Mutating a nanobody against a STAS domain protein

The starting design is a 122-residue nanobody (VHH) that sits against helices and neighboring loops of a STAS domain protein from Methanomicrobiales, using all three CDR loops and part of its framework. The structures here are models, so every effect on binding is a prediction and none is a measurement.

Target sequence: MSAEITIIEGTTVVTLPRRFDTDSAPAVEKDLKPVIGRHPDRLLFDFSGTDYISSAGMRVLVKTLHTMKDGGGTVVFSSLNSHVEYVFEIAGFLKIFTICKTREKALKHLKKDG

Starting nanobody: QVQLQESGGGLVQAGDSLRLSCTTSGSTFRPNGRGWFRQAPGEEREFGASITSGGRTYYADSVKGRFTISRDNAKNTVYLQMNSLKAEDTAVYYCAALFVSRVDGAVLDFYWGQGTQVTVSS

Structure prediction before any mutation:
């Protein structure tokens, strides 16, 4: 239904719902808004539990990415399945953002750069 | 404005092959990606396969190695070749097209066909 948000070693980790779509996107956005409003330095979107993303889910991601960019924060994605990877390729995200195979690799990447 | 029309569904036996086609009308239409989803009774629509405008393909684990997506851009058509069909493949198969719209921020538009029934009997 909504995202799970926690802090691991100074990184804000957002675990997205199974279906990140029209039904879940408003709740995810509501939960994200106060967290992103604090301008965290490092943000990880963990897709390990996500099977599907729609236009509504992508819009929430795009809004979040703009806010993080404005605050100077770094965003990384992890654990994309084939469908989400396809959507990310179409959106141009694969060329712009760091995509890690696992959460653990993403956390390591964010610590190394920050 | 944009219509996707699936064809090629039907009743087949387990082990058979079937080829689905999806033709896009609206002659200037050029999606950034095309794909196939499926929905069995009582289940959510699930991803099957997709192909980008650049020709890169993606497959769900459940169909990888058995299904092949391809395209004919001159005919504005995408195909799904389904080999070694199983009873579990029984579903309504939906063609999908995906666009990146020009708006403040990236916006994706999904277009869906009406679906074609594939039934695999044992």
């Amino acid at each position: 239904m909504s995202a799970e948000i926690t802090i691991i070693e100074g990184t804000t980790v957002v675990t997205l719902p199974r279906r990140f779509d029209t039904d879940s996107a408003p709740a995810v956005e509501k939960d994200l808004k106060p967290v992103i409003g604090r301008h965290p330095d490092r943000l990880l979107f963990d897709f390990s539990g996500t099977d599907y993303i729609s236009s509504a889910g992508m819009r929430v991601l795009v809004k979040t990415l703009h806010t993080m960019k404005d605050g100077g924060g770094t965003v990384v994605f992890s654990s994309l399945n084939s469908h989400v990877e396809y959507v990310f390729e179409i959106a141009g995200f694969l060329k712009i953002f760091t995509i890690c195979k696992t959460r653990e690799k993403a956390l390591k990447h964010l610590k190394k750069d920050g | 404005q944009v219509q996707l029309q699936e064809s090629g569904g039907g009743l087949v036996q387990a082990g058979d092959s079937l080829r689905l086609s999806c033709t896009t009308s609206g002659s200037t239409f050029r999606p950034n990606g095309r794909g196939w989803f499926r929905q069995a009774p009582g289940e959510e629509r699930e991803f099957g396969a997709s192909i980008t405008s650049g020709g890169r393909t993606y497959y769900a684990d459940s169909v990888k190695g058995r299904f092949t997506i391809s395209r004919d851009n001159a005919k504005n058509t995408v195909y799904l070749q389904m080999n070694s069909l199983k009873a579990e493949d029984t579903a309504v198969y939906y063609c999908a097209a995906l666009f990146v719209s020009r708006v403040d921020g990236a916006v994706l538009d999904f277009y869906w066909g009406q679906g074609t029934q594939v039934t695999v009997s044992s």

Residues are numbered sequentially along each chain, without an antibody numbering scheme. The binder's CDR1, CDR2 and part of CDR3 gather around the target's Tyr86 and Ile90, with CDR2 also reaching Ser82, Glu85 and Glu89. Further along, CDR3 lies against the target's Ser54, Ser55 and Met58, while the framework meets its Arg18, Arg19, Tyr52 and His83. Each round mutates the reference, meaning the best binder so far, and is compared with it.

Round 1. Incorporating leucine in place of Tyr58, in CDR2, is predicted to reduce affinity sharply. The tyrosine rests against the target's Ser82, Glu85 and Tyr86 and hydrogen bonds to its Glu89. Leucine has neither the flat ring nor the hydroxyl for those roles, and the model finds no dependable placement for the variant. The starting design remains the reference.

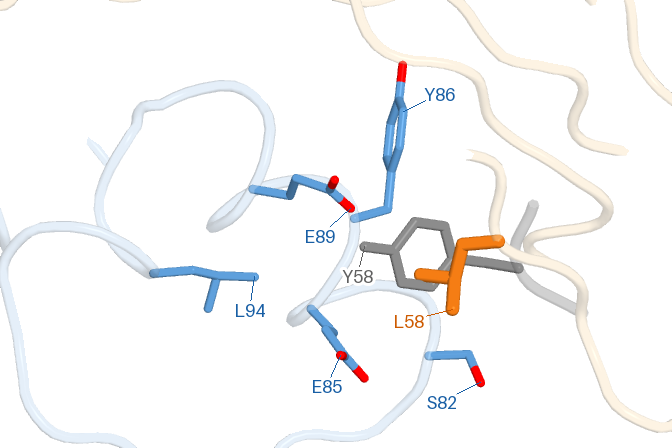
Leucine in place of Tyr58 near the target's Ser82, Glu85, Tyr86 and Glu89, with the old side chain gray, the new one orange and target residues blue. In every panel, a dashed line is a polar contact in that particular model; a bond that most other predictions lack is treated as absent in the text.

Round 2. Glutamine in place of the same Tyr58 is expected to weaken the complex greatly. Glutamine can form hydrogen bonds, yet the binder again fails to settle convincingly on the target. Polarity alone apparently cannot replace the tyrosine's broad packing surface, and the mutation is dropped.

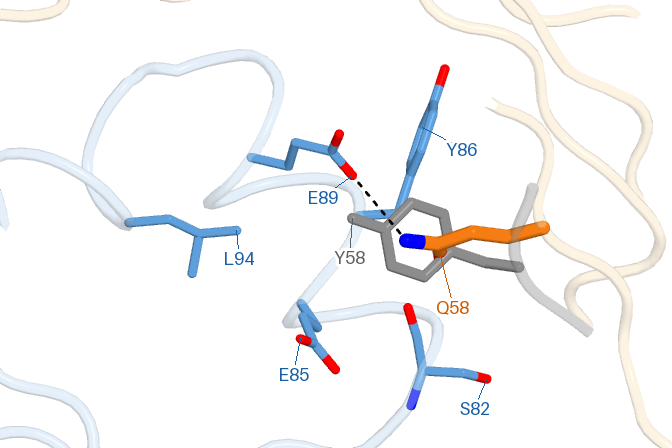
Glutamine in place of Tyr58, with the target's Ser82, Glu85, Tyr86 and Glu89.

Round 3. Per the model, isoleucine in place of Leu108, in CDR3, probably boosts affinity. Leucine packs against the target's Ser55 and Met58 and makes a backbone hydrogen bond to Ser55. Isoleucine keeps that bond and the Met58 contact, and trades the Ser55 packing for the target's Ile90 and Ala91. Branching closer to the backbone seems to fit this nonpolar patch better. The variant becomes the reference.

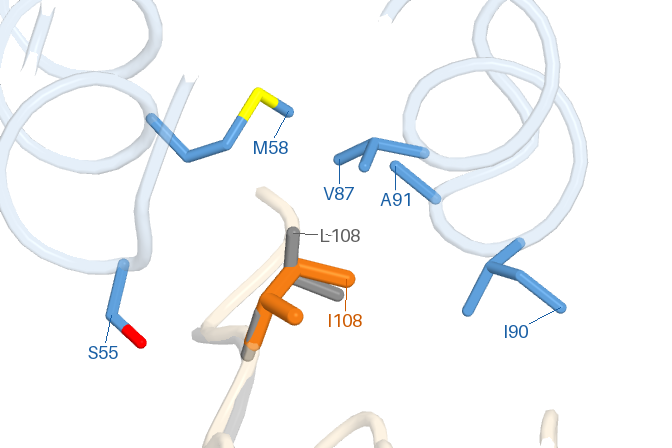
Isoleucine in place of Leu108, with the target's Ser55, Met58, Ile90 and Ala91.

Round 4. If you put tryptophan in place of Gly105, in CDR3, predicted binding goes down. Glycine only grazes the target's Val62 and His66, whereas tryptophan lies against its Val62, Leu65, Lys69, Phe93 and Phe97. The added packing does not explain the loss, though the loop may depend on glycine's flexibility. Gly105 stays.

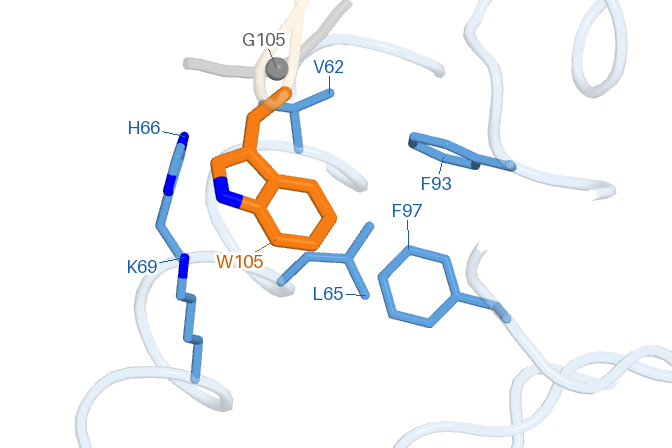
Tryptophan in place of Gly105, with the target's Val62, Leu65, His66, Lys69, Phe93 and Phe97.

Round 5. Given tryptophan in place of Ile108, the variant is expected to fall far short of the reference. Isoleucine fits among the target's Met58, Ile90 and Ala91, but with tryptophan no reliable complex emerges. A site that accepts leucine and isoleucine is probably too tight for a double ring, and Ile108 is retained.

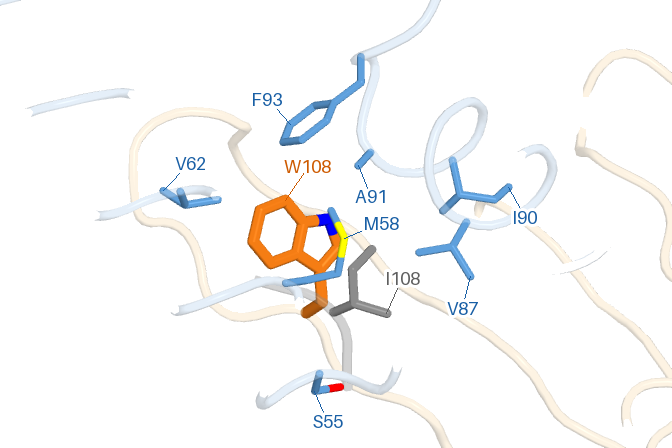
Tryptophan in place of Ile108, with the target's Ser55, Met58, Ile90 and Ala91.

Round 6. Carrying leucine in place of Phe110, in CDR3, the binder forms a much weaker predicted interaction than the reference does. Phenylalanine leans on the target's Ser54 and His83. The leucine variant has no trustworthy modeled position, so its contacts cannot be compared, but keeping the side chain hydrophobic appears not to be enough. The reference is unchanged.

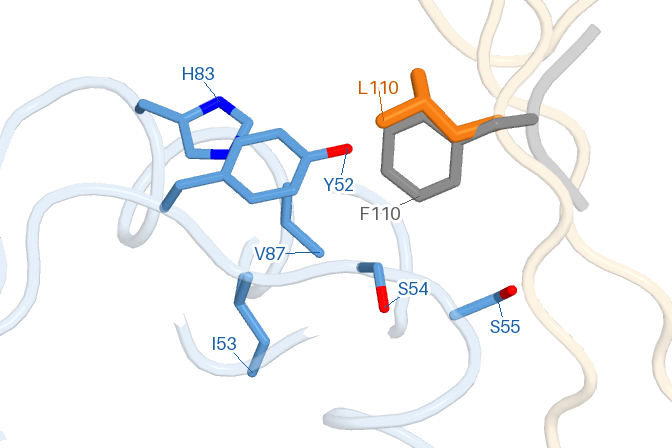
Leucine in place of Phe110, with the target's Tyr52, Ser54, Ser55 and His83.

Round 7. Incorporating glutamate in place of Phe110 is predicted to boost affinity greatly. Glutamate keeps the contact with the target's Ser54 and exchanges His83 for Ser55, while the binder's Ile108 loses its backbone hydrogen bond to Ser55. A carboxylate may suit these polar serines better than either phenylalanine or leucine, although the contacts alone do not account for so large a gain. This variant takes over as the reference.

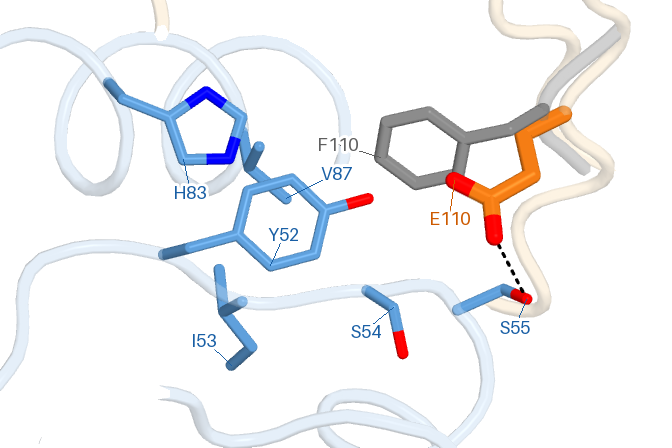
Glutamate in place of Phe110, with the target's Tyr52, Ser54, Ser55 and His83.

Round 8. Tyrosine in place of Arg56, in CDR2, together with glutamate in place of Val100, in CDR3, is expected to weaken the complex severely. Arginine forms a salt bridge with the target's Glu85 and packs against its Glu89, while tyrosine merely brushes Glu89. Valine rests on the target's Ile90, which glutamate hardly reaches. Losing either the charge pairing or the nonpolar contact could be responsible, and neither mutation is kept.

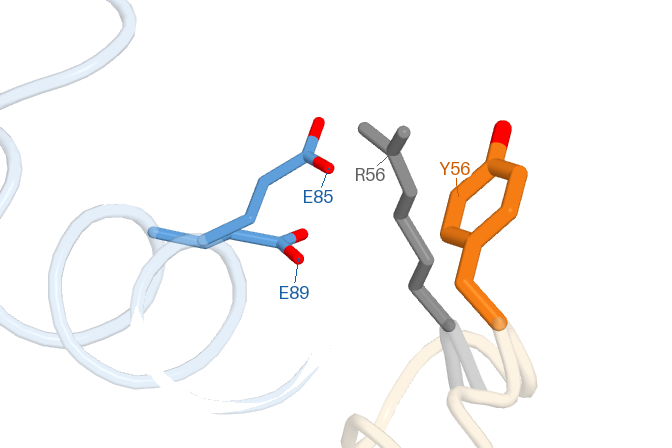
Tyrosine in place of Arg56, with the target's Glu85 and Glu89.

Round 9. Per the model, glycine in place of both Asp104 and Val107, in CDR3, probably raises affinity. Neither original residue holds a steady contact, and the glycines only skim the target's Arg59 and Ala91, respectively. The gains appear elsewhere: the binder's Ala106 now packs against the target's Ser55 and Arg59, and its Leu98 reaches the target's Val87. A more pliable loop may settle closer, though the two mutations' contributions cannot be separated. Both go into the new reference.

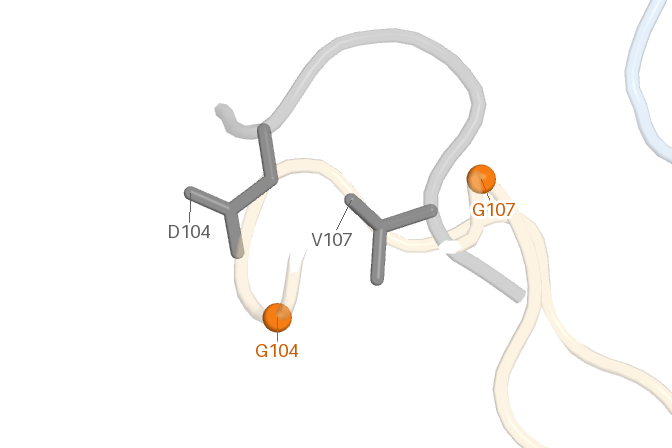
Glycine in place of Asp104 and Val107, with the old binder overlaid on the new pose and no target residue near enough to draw.

Round 10. If you put leucine in place of Ile51, in CDR2, and phenylalanine in place of Leu98, in CDR3, predicted binding drops steeply. Position 51 goes from grazing the target's Tyr86 to making a backbone hydrogen bond with it. Phe98 keeps the target's Tyr86 and Ile90 but loses Val87. The binder's Asn32 and Val100 also come off Ile90, and its Ala106 comes off the target's Ser55. The larger ring may crowd its neighbors, but neither mutation is tested alone. Both are discarded.

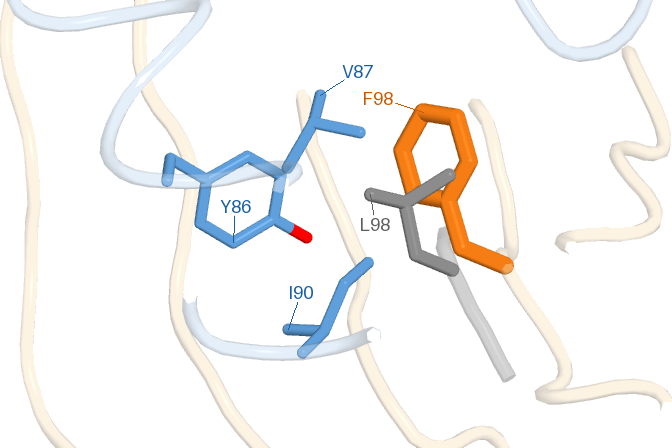
Phenylalanine in place of Leu98, with the target's Tyr86, Val87 and Ile90.

Round 11. Given alanine in place of Gly33, in CDR1, the variant is expected to bind far less well than the reference. Glycine barely meets the target's Tyr86 and Ile90, and alanine packs against both. The binder's Phe47 and Ala106 gain contacts too, but its Arg34 loses the backbone hydrogen bond to Tyr86, Thr52 leaves that ring, and Leu98 leaves the target's Val87. Even a methyl group seems to disturb the close fit, so Gly33 stays.

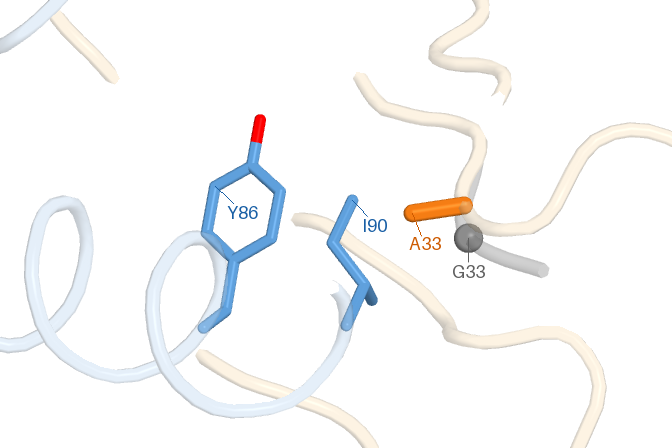
Alanine in place of Gly33, with the target's Tyr86 and Ile90.

Round 12. Carrying arginine in place of Tyr58, the binder is predicted to interact much more weakly than the reference. Arginine keeps the packing on the target's Ser82, Glu85 and Tyr86 and forms salt bridges with Glu85 and Glu89. However, the binder's Arg56 loses its own bridge to Glu85, and its Leu98 and Ala106 lose the target's Val87 and Ser55. The neighboring arginines may compete, and charge does not appear to make up for the missing ring. Tyr58 remains.

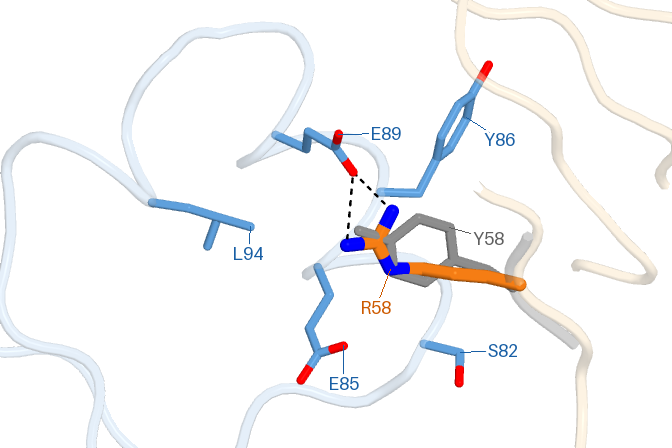
Arginine in place of Tyr58, with the target's Ser82, Glu85, Tyr86 and Glu89.

Round 13. Incorporating isoleucine in place of Tyr59, in CDR2, is predicted to leave affinity about the same. Both residues make a backbone hydrogen bond to the target's Ser82, which likely explains why the side chain matters little. The reference keeps its tyrosine.

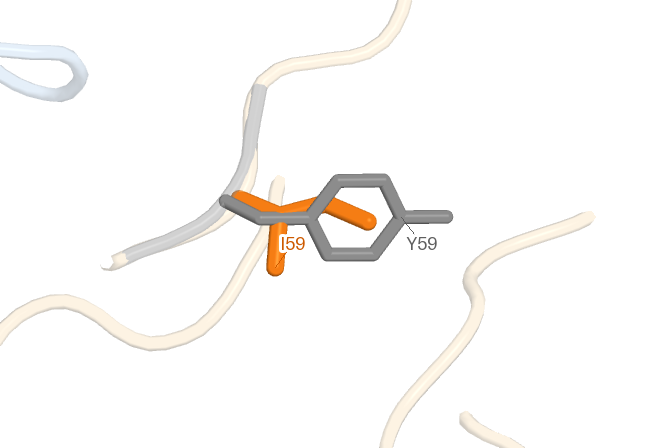
Isoleucine in place of Tyr59, with no target residue near enough to draw.

Round 14. Tryptophan in place of Tyr58, together with arginine in place of Gly104, is expected to leave the complex about as strong as before. Tryptophan preserves tyrosine's packing, adds the target's Glu89 to it, and hydrogen bonds to Glu85 instead of Glu89. Arg104 finds no steady partner where glycine skimmed the target's Arg59. The binder's Thr52 loses the target's Tyr86 and Ile90, and its Ala106 loses Ser55. The result fits a preference for an aromatic ring at position 58, although the two mutations could be offsetting each other. Neither is adopted.

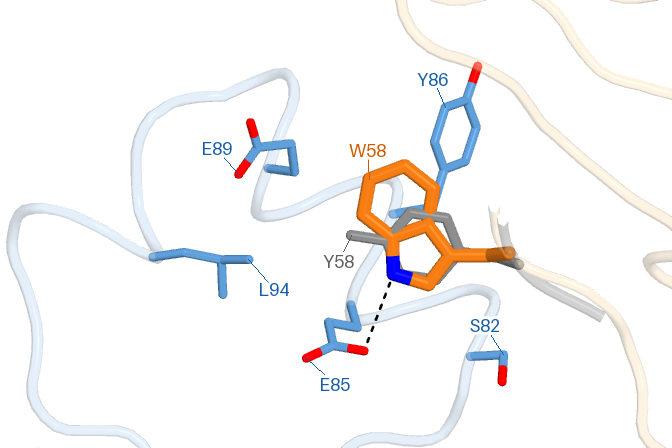
Tryptophan in place of Tyr58, with the target's Ser82, Glu85, Tyr86 and Glu89.

Round 15. Per the model, threonine in place of Ser50, in CDR2, probably does little to affinity. Both small hydroxyl side chains pack against the target's Tyr86, so there seems to be room for the extra methyl. The binder's Glu110 gains a hydrogen bond to the target's Ser55 without a clear overall benefit, and the reference stands.

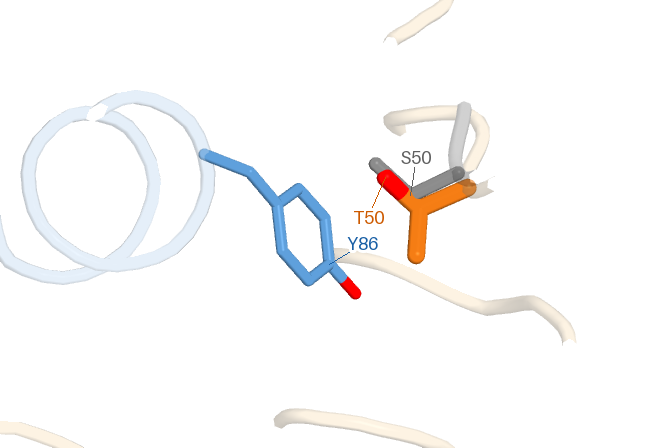
Threonine in place of Ser50, with the target's Tyr86.

Round 16. If you put aspartate in place of Gly33, predicted binding falls sharply. Aspartate presses on the target's Ile90, which glycine only grazed, setting a charge against a nonpolar surface. The binder's Asn32 and Thr52 lose their hold on Ile90 and, as with alanine, its Arg34 loses the backbone hydrogen bond to the target's Tyr86. That shared loss suggests there is little room for any side chain here. The mutation is dropped.

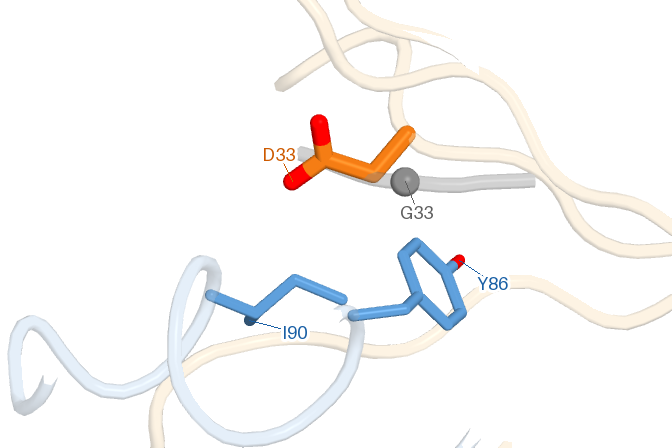
Aspartate in place of Gly33, with the target's Tyr86 and Ile90.

Round 17. Given methionine in place of Arg34, in CDR1, and aspartate in place of Gly107, the variant is expected to fall short of the reference. Methionine keeps the backbone hydrogen bond to the target's Tyr86, while aspartate makes no lasting contact where glycine skimmed Ala91. CDR3 appears to shift: Gly104 gains a backbone hydrogen bond with the target's Ala91, Ala106 moves from the target's Ser55 to Val62, and Leu98 loses Val87. The framework's Glu44 also stops packing on the target's Arg19. The loss cannot be assigned to one mutation, and neither is kept.

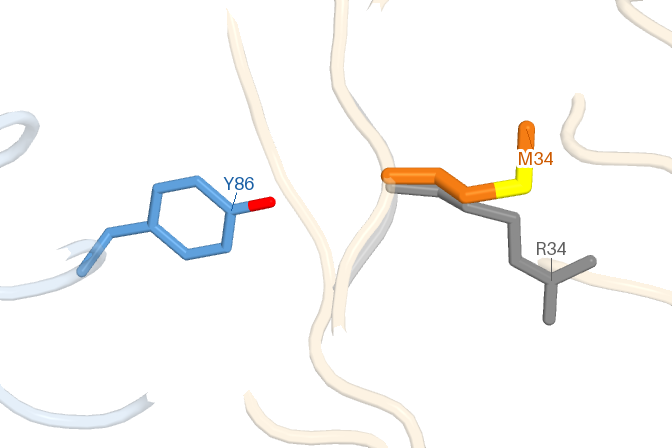
Methionine in place of Arg34, with the target's Tyr86.

Round 18. Carrying leucine in place of Arg56 and aspartate in place of Val100, the binder makes a weaker predicted interaction than the reference. Leucine touches the target's Glu89 but cannot replace arginine's salt bridges to Glu85 and Glu89. Aspartate only brushes the target's Ile90 and Ala91, where valine packed on Ile90. The binder's Tyr58 also loses its hydrogen bond to Glu89, and its Leu98 loses the target's Val87. As in round 8, a positive charge is removed and a negative one added, and either may be at fault. The reference stands.

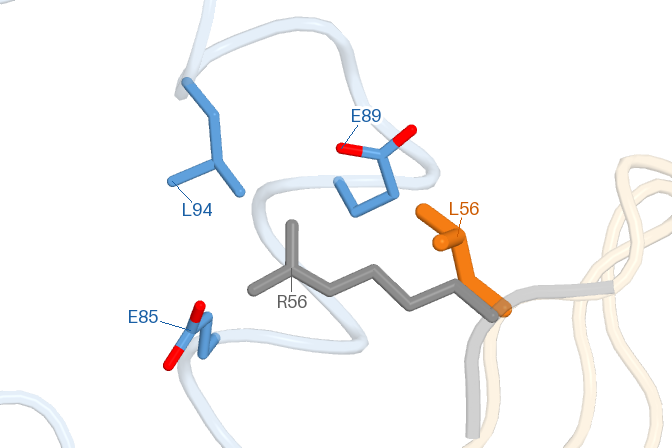
Leucine in place of Arg56, with the target's Glu85, Glu89 and Leu94.

The best design overall is the reference from round 9, with glycine in place of Asp104 and Val107, isoleucine in place of Leu108 and glutamate in place of Phe110, all in CDR3. It is predicted to bind far better than the starting design, and its interface is modeled with confidence.

Final nanobody: QVQLQESGGGLVQAGDSLRLSCTTSGSTFRPNGRGWFRQAPGEEREFGASITSGGRTYYADSVKGRFTISRDNAKNTVYLQMNSLKAEDTAVYYCAALFVSRVGGAGIDEYWGQGTQVTVSS

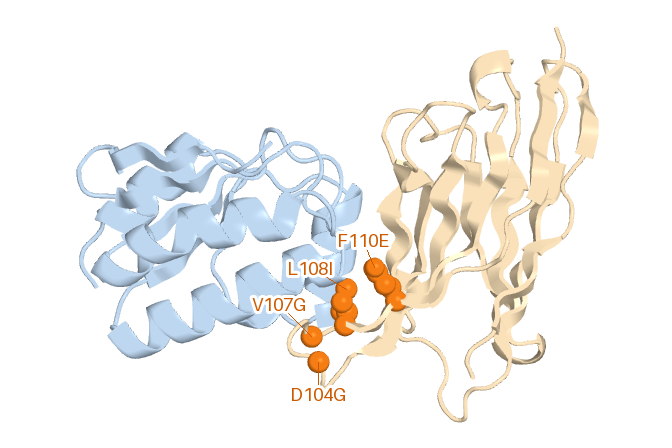
The whole final complex, with the target pale blue, the binder pale orange and the side chains that differ from the start as orange spheres.

Against this target, the predictions favor a close fit around its Tyr86 and Ile90. On the binder, that means glycine at 33, a small residue at 50 and an aromatic ring at 58, with tyrosine the best supported. Arg56, facing the target's Glu85 and Glu89, and nonpolar Leu98 and Val100, against its Ile90, also look worth keeping, though they are changed only in paired mutations. The framework's Phe37, Phe47, Glu44 and Arg45 supply further contacts and go untested, while position 59 works through its backbone and tolerates isoleucine.

In CDR3, the predictions favor isoleucine at 108 for the target's Met58, Ile90 and Ala91, glutamate at 110 beside its Ser55, and glycines at 104 and 107 taken together. They argue against side chains at 33, leucine, glutamine or arginine at 58, tryptophan at 105 or 108, and leucine at 110. Extra contacts at a mutated position are no guarantee of better predicted binding, especially when established contacts nearby are lost.